User: How can a minibinder grip an exposed strand, with backbone groups to hydrogen-bond and a mix of greasy and charged side chains to accommodate? The target is a Bacteroides anti-sigma factor.

Target sequence: MKNEKKEERFHVISVPRGGEYCLKLSDGTIVYLNAESKLSYPVTFSETERKVHLVGEAFFDVQKDTTKPFIVDMDSLQIRVLGTEFGVRAYTDEECVKTTLKQGSVKVETNSNNLILSPGTQAIFKKSDHSLERQEVNINLFIGWKDGRLIFKHCPLEEVLRDLGRWYNFNVTFEREELRSLPFSLNIEKHEDFSEVLDLLEETECVTFEITDNTVIVK

Starting binder: MRLKIEIFFPEKDVSLEEAAKEAVEVISDVEPGEEVDFKLIINGKSYSFTNLEVNGDVDAIKEFLEKQ

Modelled complex:
């Protein structure tokens, strides 16, 4: 009798720019996917673990099960939990992978290091040197998007517009390099119209925006 | 731009009927009115459709896949 390993069926969900999606996994775990994110998961979890693969940004409300750990795999690191609420930001074009813990306990593992998080803390993994650090954060800056709110505090304009570009589906071009580093603070809801958000930024009188097709030109 | 759902069938002998049944289950979980691009990967071949082109009926999806 052959002892062959049967591969399992799996799904891949890809959320476009400007989109979002919420799904319930076979164990009852709820996953919120942000714009430009991809989640791969098996139709049925194995008997020993609940493993998914993420690119982009997600929030996990993991069903408690102390007998089967839930693992978020992002290639260079893994997040391991038993029943936890946490956010992950792991875009391929970003230097850092960030894990923000709302409730429960999280273990963040790399090939060489690990950290345990408590509520209100964030792990930061840097791809360039594989360093892993922990810090206390205002978690709403990192998980508020799940509830339809984007919050920026003293952020470079380039970073603000990168996130807004994902959220509203636009590209950005800067006419002058010094505009990229201008600091902005912004607190918006997803339902706010894109043009109104740009108007808010222009009220600072530091920049103006020109919209051509799907591109925002910063002047 | 639309949500994209890919369904991978790594088994060697999956029929289009089995694949259509899986697709119907996934479509039933999609919010009403949401436009979704589906791709089924069966034995290394891919089959594409949208939930607007095919209602959540196994026979309808199977027939649509057979014509690709």
């Amino acid at each position: 009798m052959k002892n062959e390993k049967k591969e399992e069926r799996f799904h891949v969900i890809s959320v476009p720019r400007g989109g979002e999606y919420c799904l319930k996994l076979s164990d009852g775990t709820i996953v919120y996917l942000n714009a430009e994110s991809k989640l791969s998961y098996p139709v049925t979890f194995s008997e020993t673990e609940r493993k998914v693969h993420l690119v982009g940004e997600a929030f996990f409300d993991v069903q408690k099960d102390t007998t089967k750990p839930f693992i978020v795999d992002m290639d260079s690191l893994q997040i391991r939990v038993l029943g936890t609420e946490f956010g992950v930001r792991a875009y391929t074009d970003e230097e850092c992978v960030k894990t923000t813990l709302k409730q429960g306990s999280v273990k963040v593992e790399t090939n060489s290091n690990n950290l345990i998080l408590s509520p209100g803390t964030q792990a930061i993994f840097k791809k360039s040197d594989h360093s892993l650090e922990r810090q206390e954060v205002n978690i709403n800056l990192f998980i508020g998007w799940k509830d339809g709110r984007l919050i920026f505090k003293h952020c470079p304009l380039e970073e603000v517009l990168r996130d807004l570009g994902r959220w509203y589906n636009f590209n950005v071009t800067f006419e002058r390099e010094e505009l990229r580093s201008l600091p902005f603070s912004l607190n918006i809801e997803k339902h706010e119209d894109f043009s109104e958000v740009l108007d808010l930024l222009e009220e600072t009188e530091c920049v103006t925006f020109e919209i051509t097709d799907n591109t925002v030109i910063v002047k | 731009m639309r949500l994209k759902i890919e369904i991978f069938f790594p088994e060697k002998d999956v029929s289009l009927e089995e694949a259509a049944k899986e697709a119907v289950e996934v479509i039933s979980d999609v919010e009403p009115g949401e436009e979704v691009d589906f791709k089924l990967i069966i034995n290394g071949k891919s089959y594409s459709f949208t939930n607007l082109e095919v209602n959540g009926d196994v026979d309808a999806i199977k027939e649509f896949l057979e014509k690709q």

Advisor: The starting design lays its first strand alongside target residues F10 to S14, while nearby acidic side chains meet target R9. All structures and binding outcomes here are computational estimates, and none has been measured.

User: Binder M1 rests against target P16, R17 and N169, and F9 against target R9. Does M1L+F9Q make a better binder?

Advisor: No, it is predicted to be far poorer, with no reliable pose. Losing the aromatic ring beside R9 may matter, but the two changes cannot be separated.

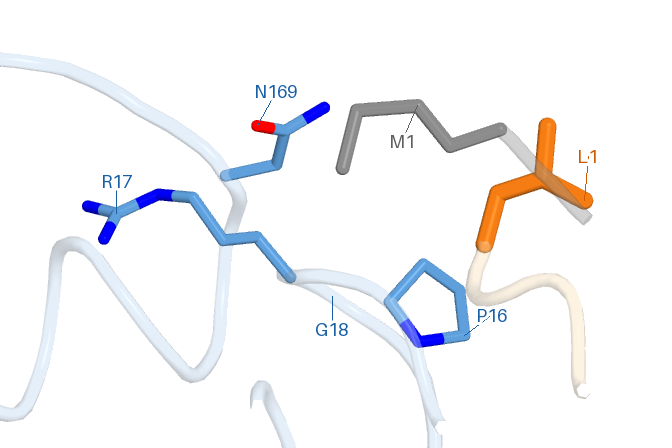
M1L overlaid on the earlier pose near P16, R17 and N169, with the old side chain gray, the new one orange and target residues blue. Here and below, any dashes link polar atoms that lie close in one sampled model; the text goes by what most predictions agree on, which may be fewer bonds.

User: Binder F9 and E11 contact target R9, E11 through a salt bridge, while D29 grazes target Y21. Is binding worse after F9H+E11D+D29A?

Advisor: Yes, it is predicted to be far worse, and placement becomes uncertain. A smaller ring and a shorter acid might both serve R9 less well.

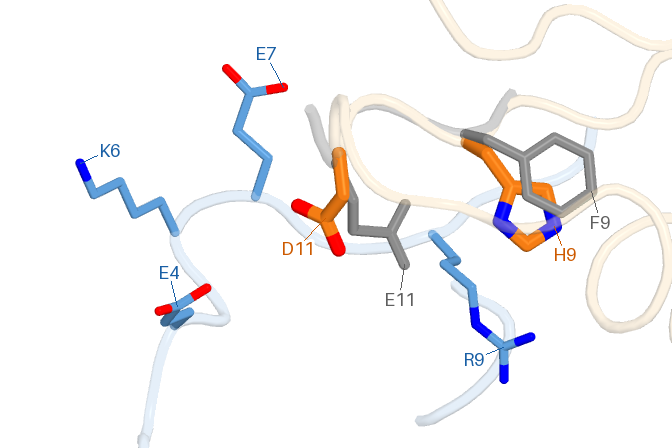
E11D and F9H near target E7 and R9.

User: Binder I5 packs against target I13, and E22 salt-bridges target R9 and hydrogen-bonds to H11. Does I5L+E22Q enhance binding?

Advisor: No, modelled binding drops sharply, without a dependable pose. Neutral glutamine cannot form a salt bridge, although the reshaped side chain at position 5 could also contribute.

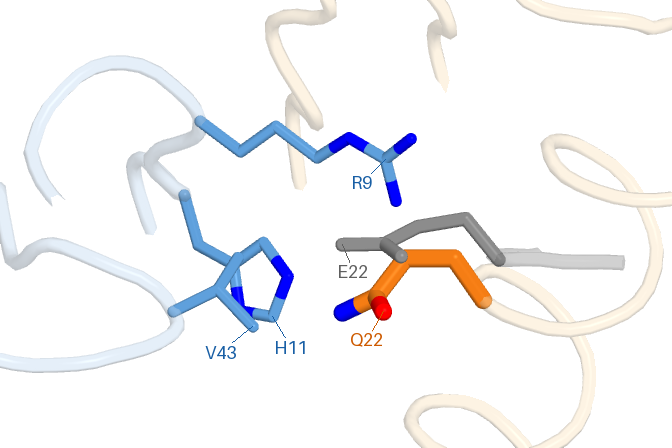
E22Q near target R9, H11 and V43.

User: Binder R2 brushes target S14 and P16, L3 sits against V15 and Y21, and E22 bridges to R9. Is R2V+L3R+E22Q an improvement?

Advisor: No, it is predicted to be much poorer, with no settled pose. It removes the same acid and puts a charge beside a greasy patch, either of which could hurt.

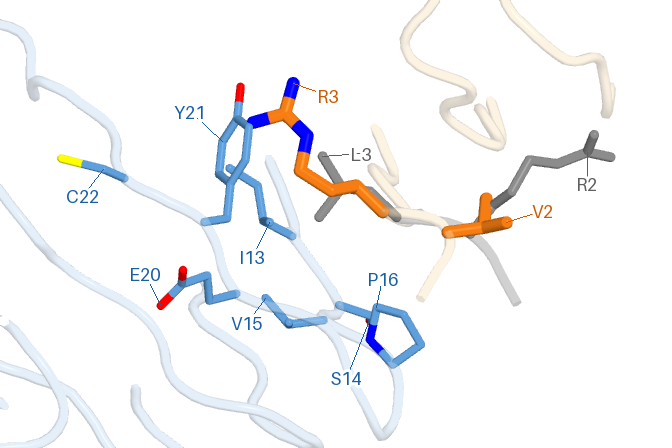
L3R and R2V overlaid on the earlier pose near target S14, V15, P16 and Y21.

User: Binder L3 meets target V15 and Y21, F8 covers F10 and V12, and F9 meets R9. Does L3Y+F8L+F9Y weaken binding?

Advisor: Yes, predicted binding is far weaker, and no convincing pose emerges. Losing the ring at position 8 is one possible cause among three.

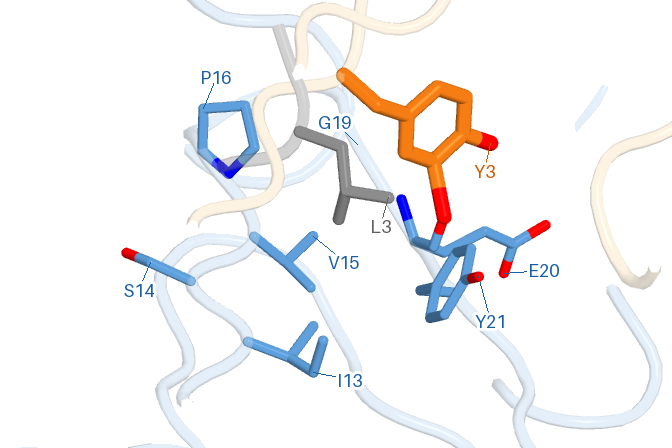
L3Y near target V15 and Y21.

User: Does L3S alone, replacing the leucine against target V15 and Y21, enhance binding?

Advisor: No, predicted binding is essentially unaltered. Serine only skims those residues and their neighbours, so the leucine's packing appears dispensable.

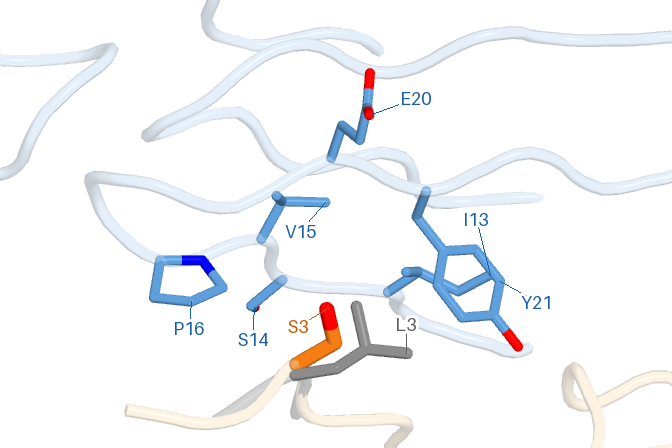
L3S near target V15, P16 and Y21.

User: Binder L3 touches target V15 and Y21, K4 pairs its backbone with S14, and E22 holds R9 and H11. Is L3I+K4W+E22T a better binder?

Advisor: No, it is predicted to be far poorer and has no trustworthy pose. Suspicion again falls on losing the glutamate, though the bulky tryptophan may share the blame.

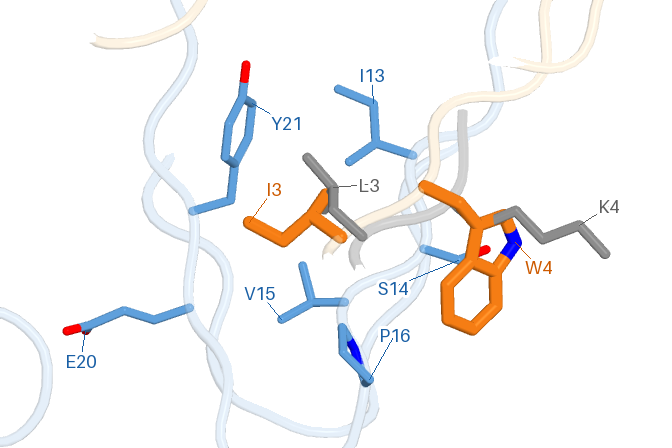
L3I and K4W near target S14, V15 and Y21.

User: Is binding worse after M1S, which replaces the methionine against target P16, R17 and N169?

Advisor: No, it is predicted to be better, and this candidate becomes the parent sequence. Serine just brushes P16. Reduced contact does not explain the gain, though a small polar residue may suit this chain end.

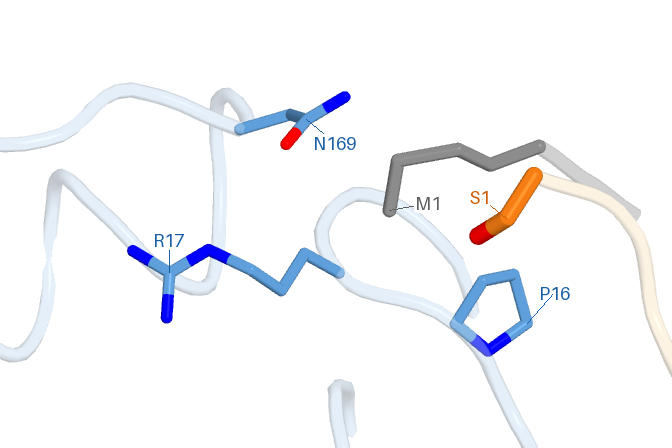
M1S near target P16, R17 and N169.

User: Binder E6 pairs its backbone with target V12, E18 salt-bridges R9, and D29 grazes Y21. Does E6Y+E18D+D29M enhance binding?

Advisor: No, predicted binding falls steeply and the pose changes. Binder Y6 now makes a backbone hydrogen bond with target N187 and packs against I188 and L200, while D18 and M29 make no lasting contact. Shortening the acid may loosen the original site, or tyrosine may favor the other surface.

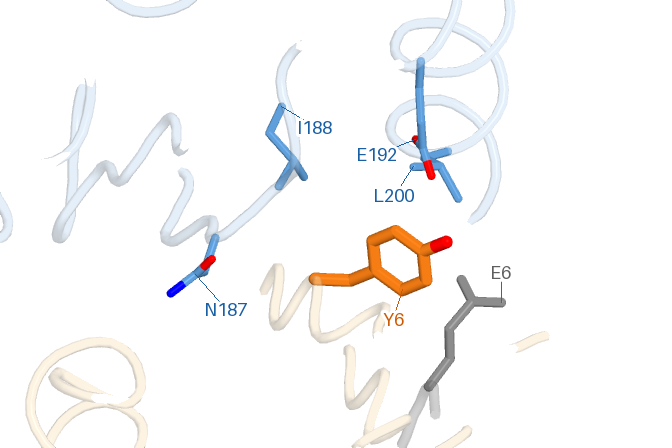
E6Y near target N187, I188 and L200, with the old binder overlaid on the new pose.

User: Binder L3 contacts target V15 and Y21, F8 covers F10 and V12, and D29 lightly touches Y21. Is L3I+F8M+D29P a better binder?

Advisor: No, it is predicted to be far poorer. I3 keeps its contacts and binder I5 gains one with Y21, but P29 loses touch. M8 retains its backbone bond and packing with F10 while losing V12. That loss may hurt, as may proline, which disrupts helices.

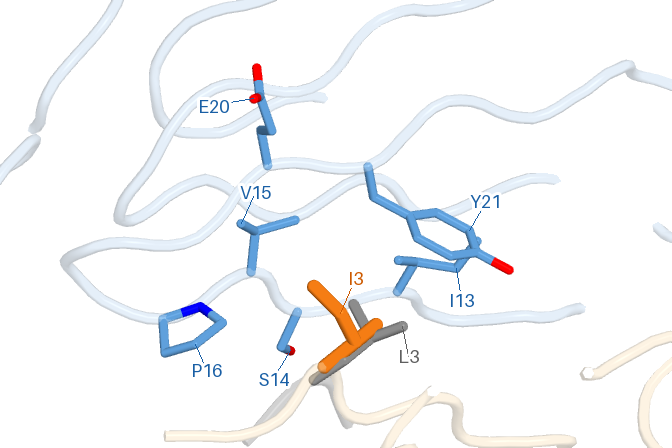
L3I near target V15 and Y21.

User: Binder S1 brushes target P16, and I7 lies against H11. Is binding worse after S1N+I7L?

Advisor: No, the model expects better binding, and both changes enter the parent sequence. N1 lightly touches P16, R17 and N169, and L7 still meets H11. Leucine may fit the histidine better, but neither change is isolated.

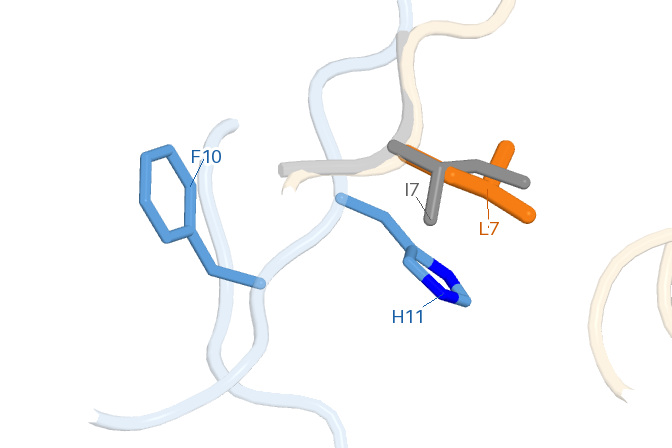
I7L near target F10 and H11.

User: Binder K4 pairs its backbone with target S14, F8 covers F10 and V12, and helix residue L16 has no stable target contact. Does K4L+F8Y+L16F enhance binding?

Advisor: Yes, predicted binding improves, and all three join the parent sequence. L4 and Y8 keep the earlier contacts, and F16 stays off the interface. Binder E6 now packs against V12, while E18 loses its packing on R9 but keeps the salt bridge. These small shifts leave the cause unclear.

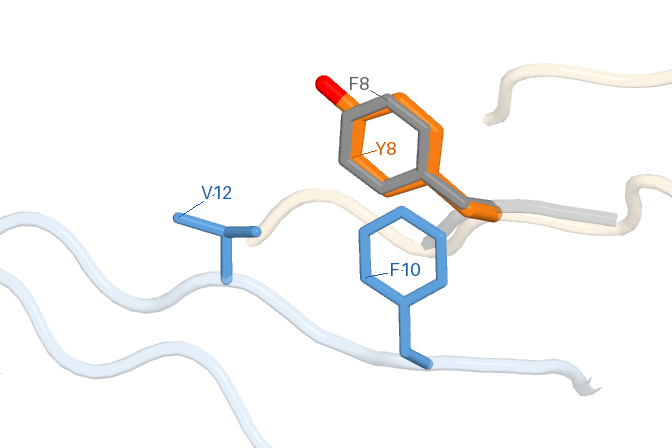
F8Y near target F10 and V12.

User: Binder R2 skims target S14 and P16, and E6 both pairs with and packs against V12. Is R2N+E6R a better binder?

Advisor: No, it is predicted to be poorer. N2 keeps the light contacts. R6 retains the backbone bond and adds a hydrogen bond to S14, but stops packing against V12. That trade, or the charge reversal, may be unfavorable.

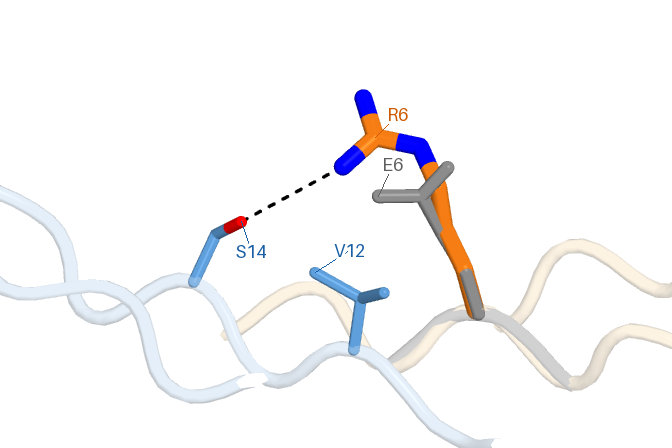
E6R near target V12 and S14.

User: Binder E22 salt-bridges target R9, and hydrogen-bonds and packs with H11. Is binding worse after E22L alone?

Advisor: Yes, it is predicted to be far worse. Leucine gives up those contacts and packs against target V43 instead. This single change suggests that the carboxylate is an anchor, consistent with the earlier candidates carrying glutamine or threonine here.

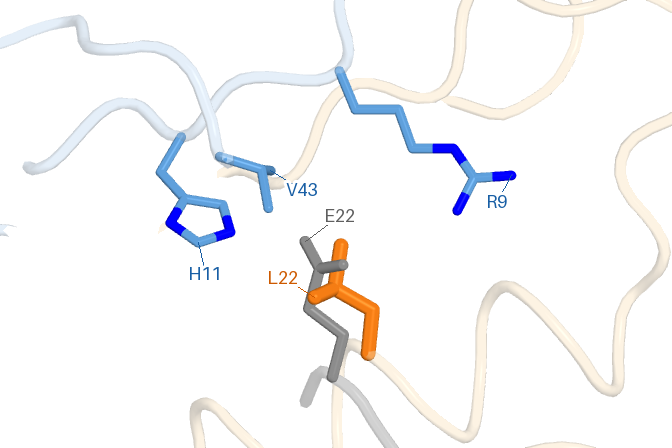
E22L near target R9, H11 and V43.

User: Binder E6 lies against target V12, and V26 grazes H11. Does E6K+V26T enhance binding?

Advisor: No, modelled binding is greatly reduced, with no reliable pose. A positive charge at position 6 again accompanies a loss, although polar threonine could also unsettle the helix.

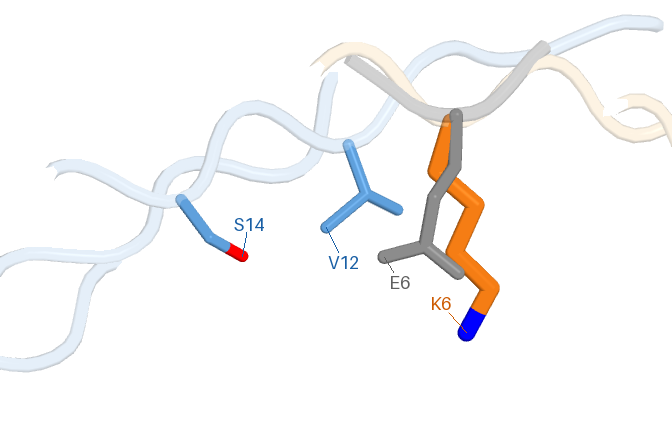
E6K overlaid on the earlier pose near target V12 and S14.

User: Binder L4 pairs its backbone with target S14. Is L4K, restoring the lysine, a better binder?

Advisor: No, the two are predicted to be on par, so L4 stays. Lysine keeps the backbone bond, which needs no particular side chain. The earlier three-change gain therefore probably owes more to F8Y, L16F or both.

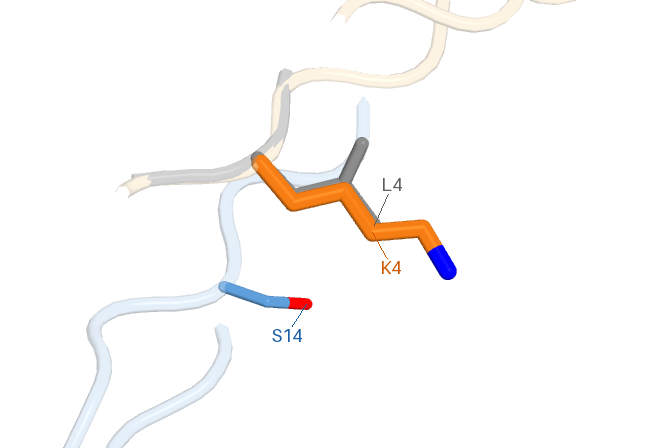
L4K near target S14.

User: Which design is best overall, and what does this target want?

Advisor: The best carries M1N+K4L+I7L+F8Y+L16F. It has a confidently modelled interface and is predicted to bind far better than the starting design.

Final binder: NRLLIELYFPEKDVSFEEAAKEAVEVISDVEPGEEVDFKLIINGKSYSFTNLEVNGDVDAIKEFLEKQ

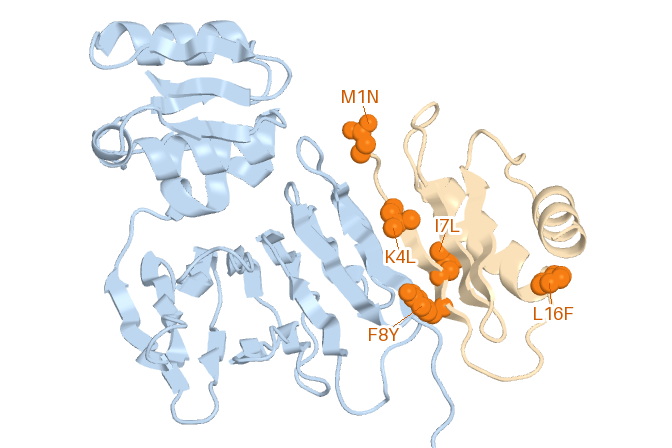
The final complex, with the target pale blue, the binder pale orange and side chains that differ from the start as orange spheres.

The predictions favor a strand whose positions 4, 6 and 8 pair with the backbone of target S14, V12 and F10. Along it, they favor aliphatic residues at 5 and 7 against target I13 and H11, and an aromatic ring at 8 across F10 and V12. Binder F9, P10 and the glutamates at 11, 18 and 22 surround target R9, with the clearest evidence for keeping E22. Position 1 suits a small polar residue, while 3 tolerates serine and 4 takes lysine or leucine.

The predictions disfavor removing the charge at 22. Shorter acids at 11 or 18, replacements for F9 or E6, a non-aromatic residue at 8 and proline in the helix also look risky, although each appears only alongside other changes.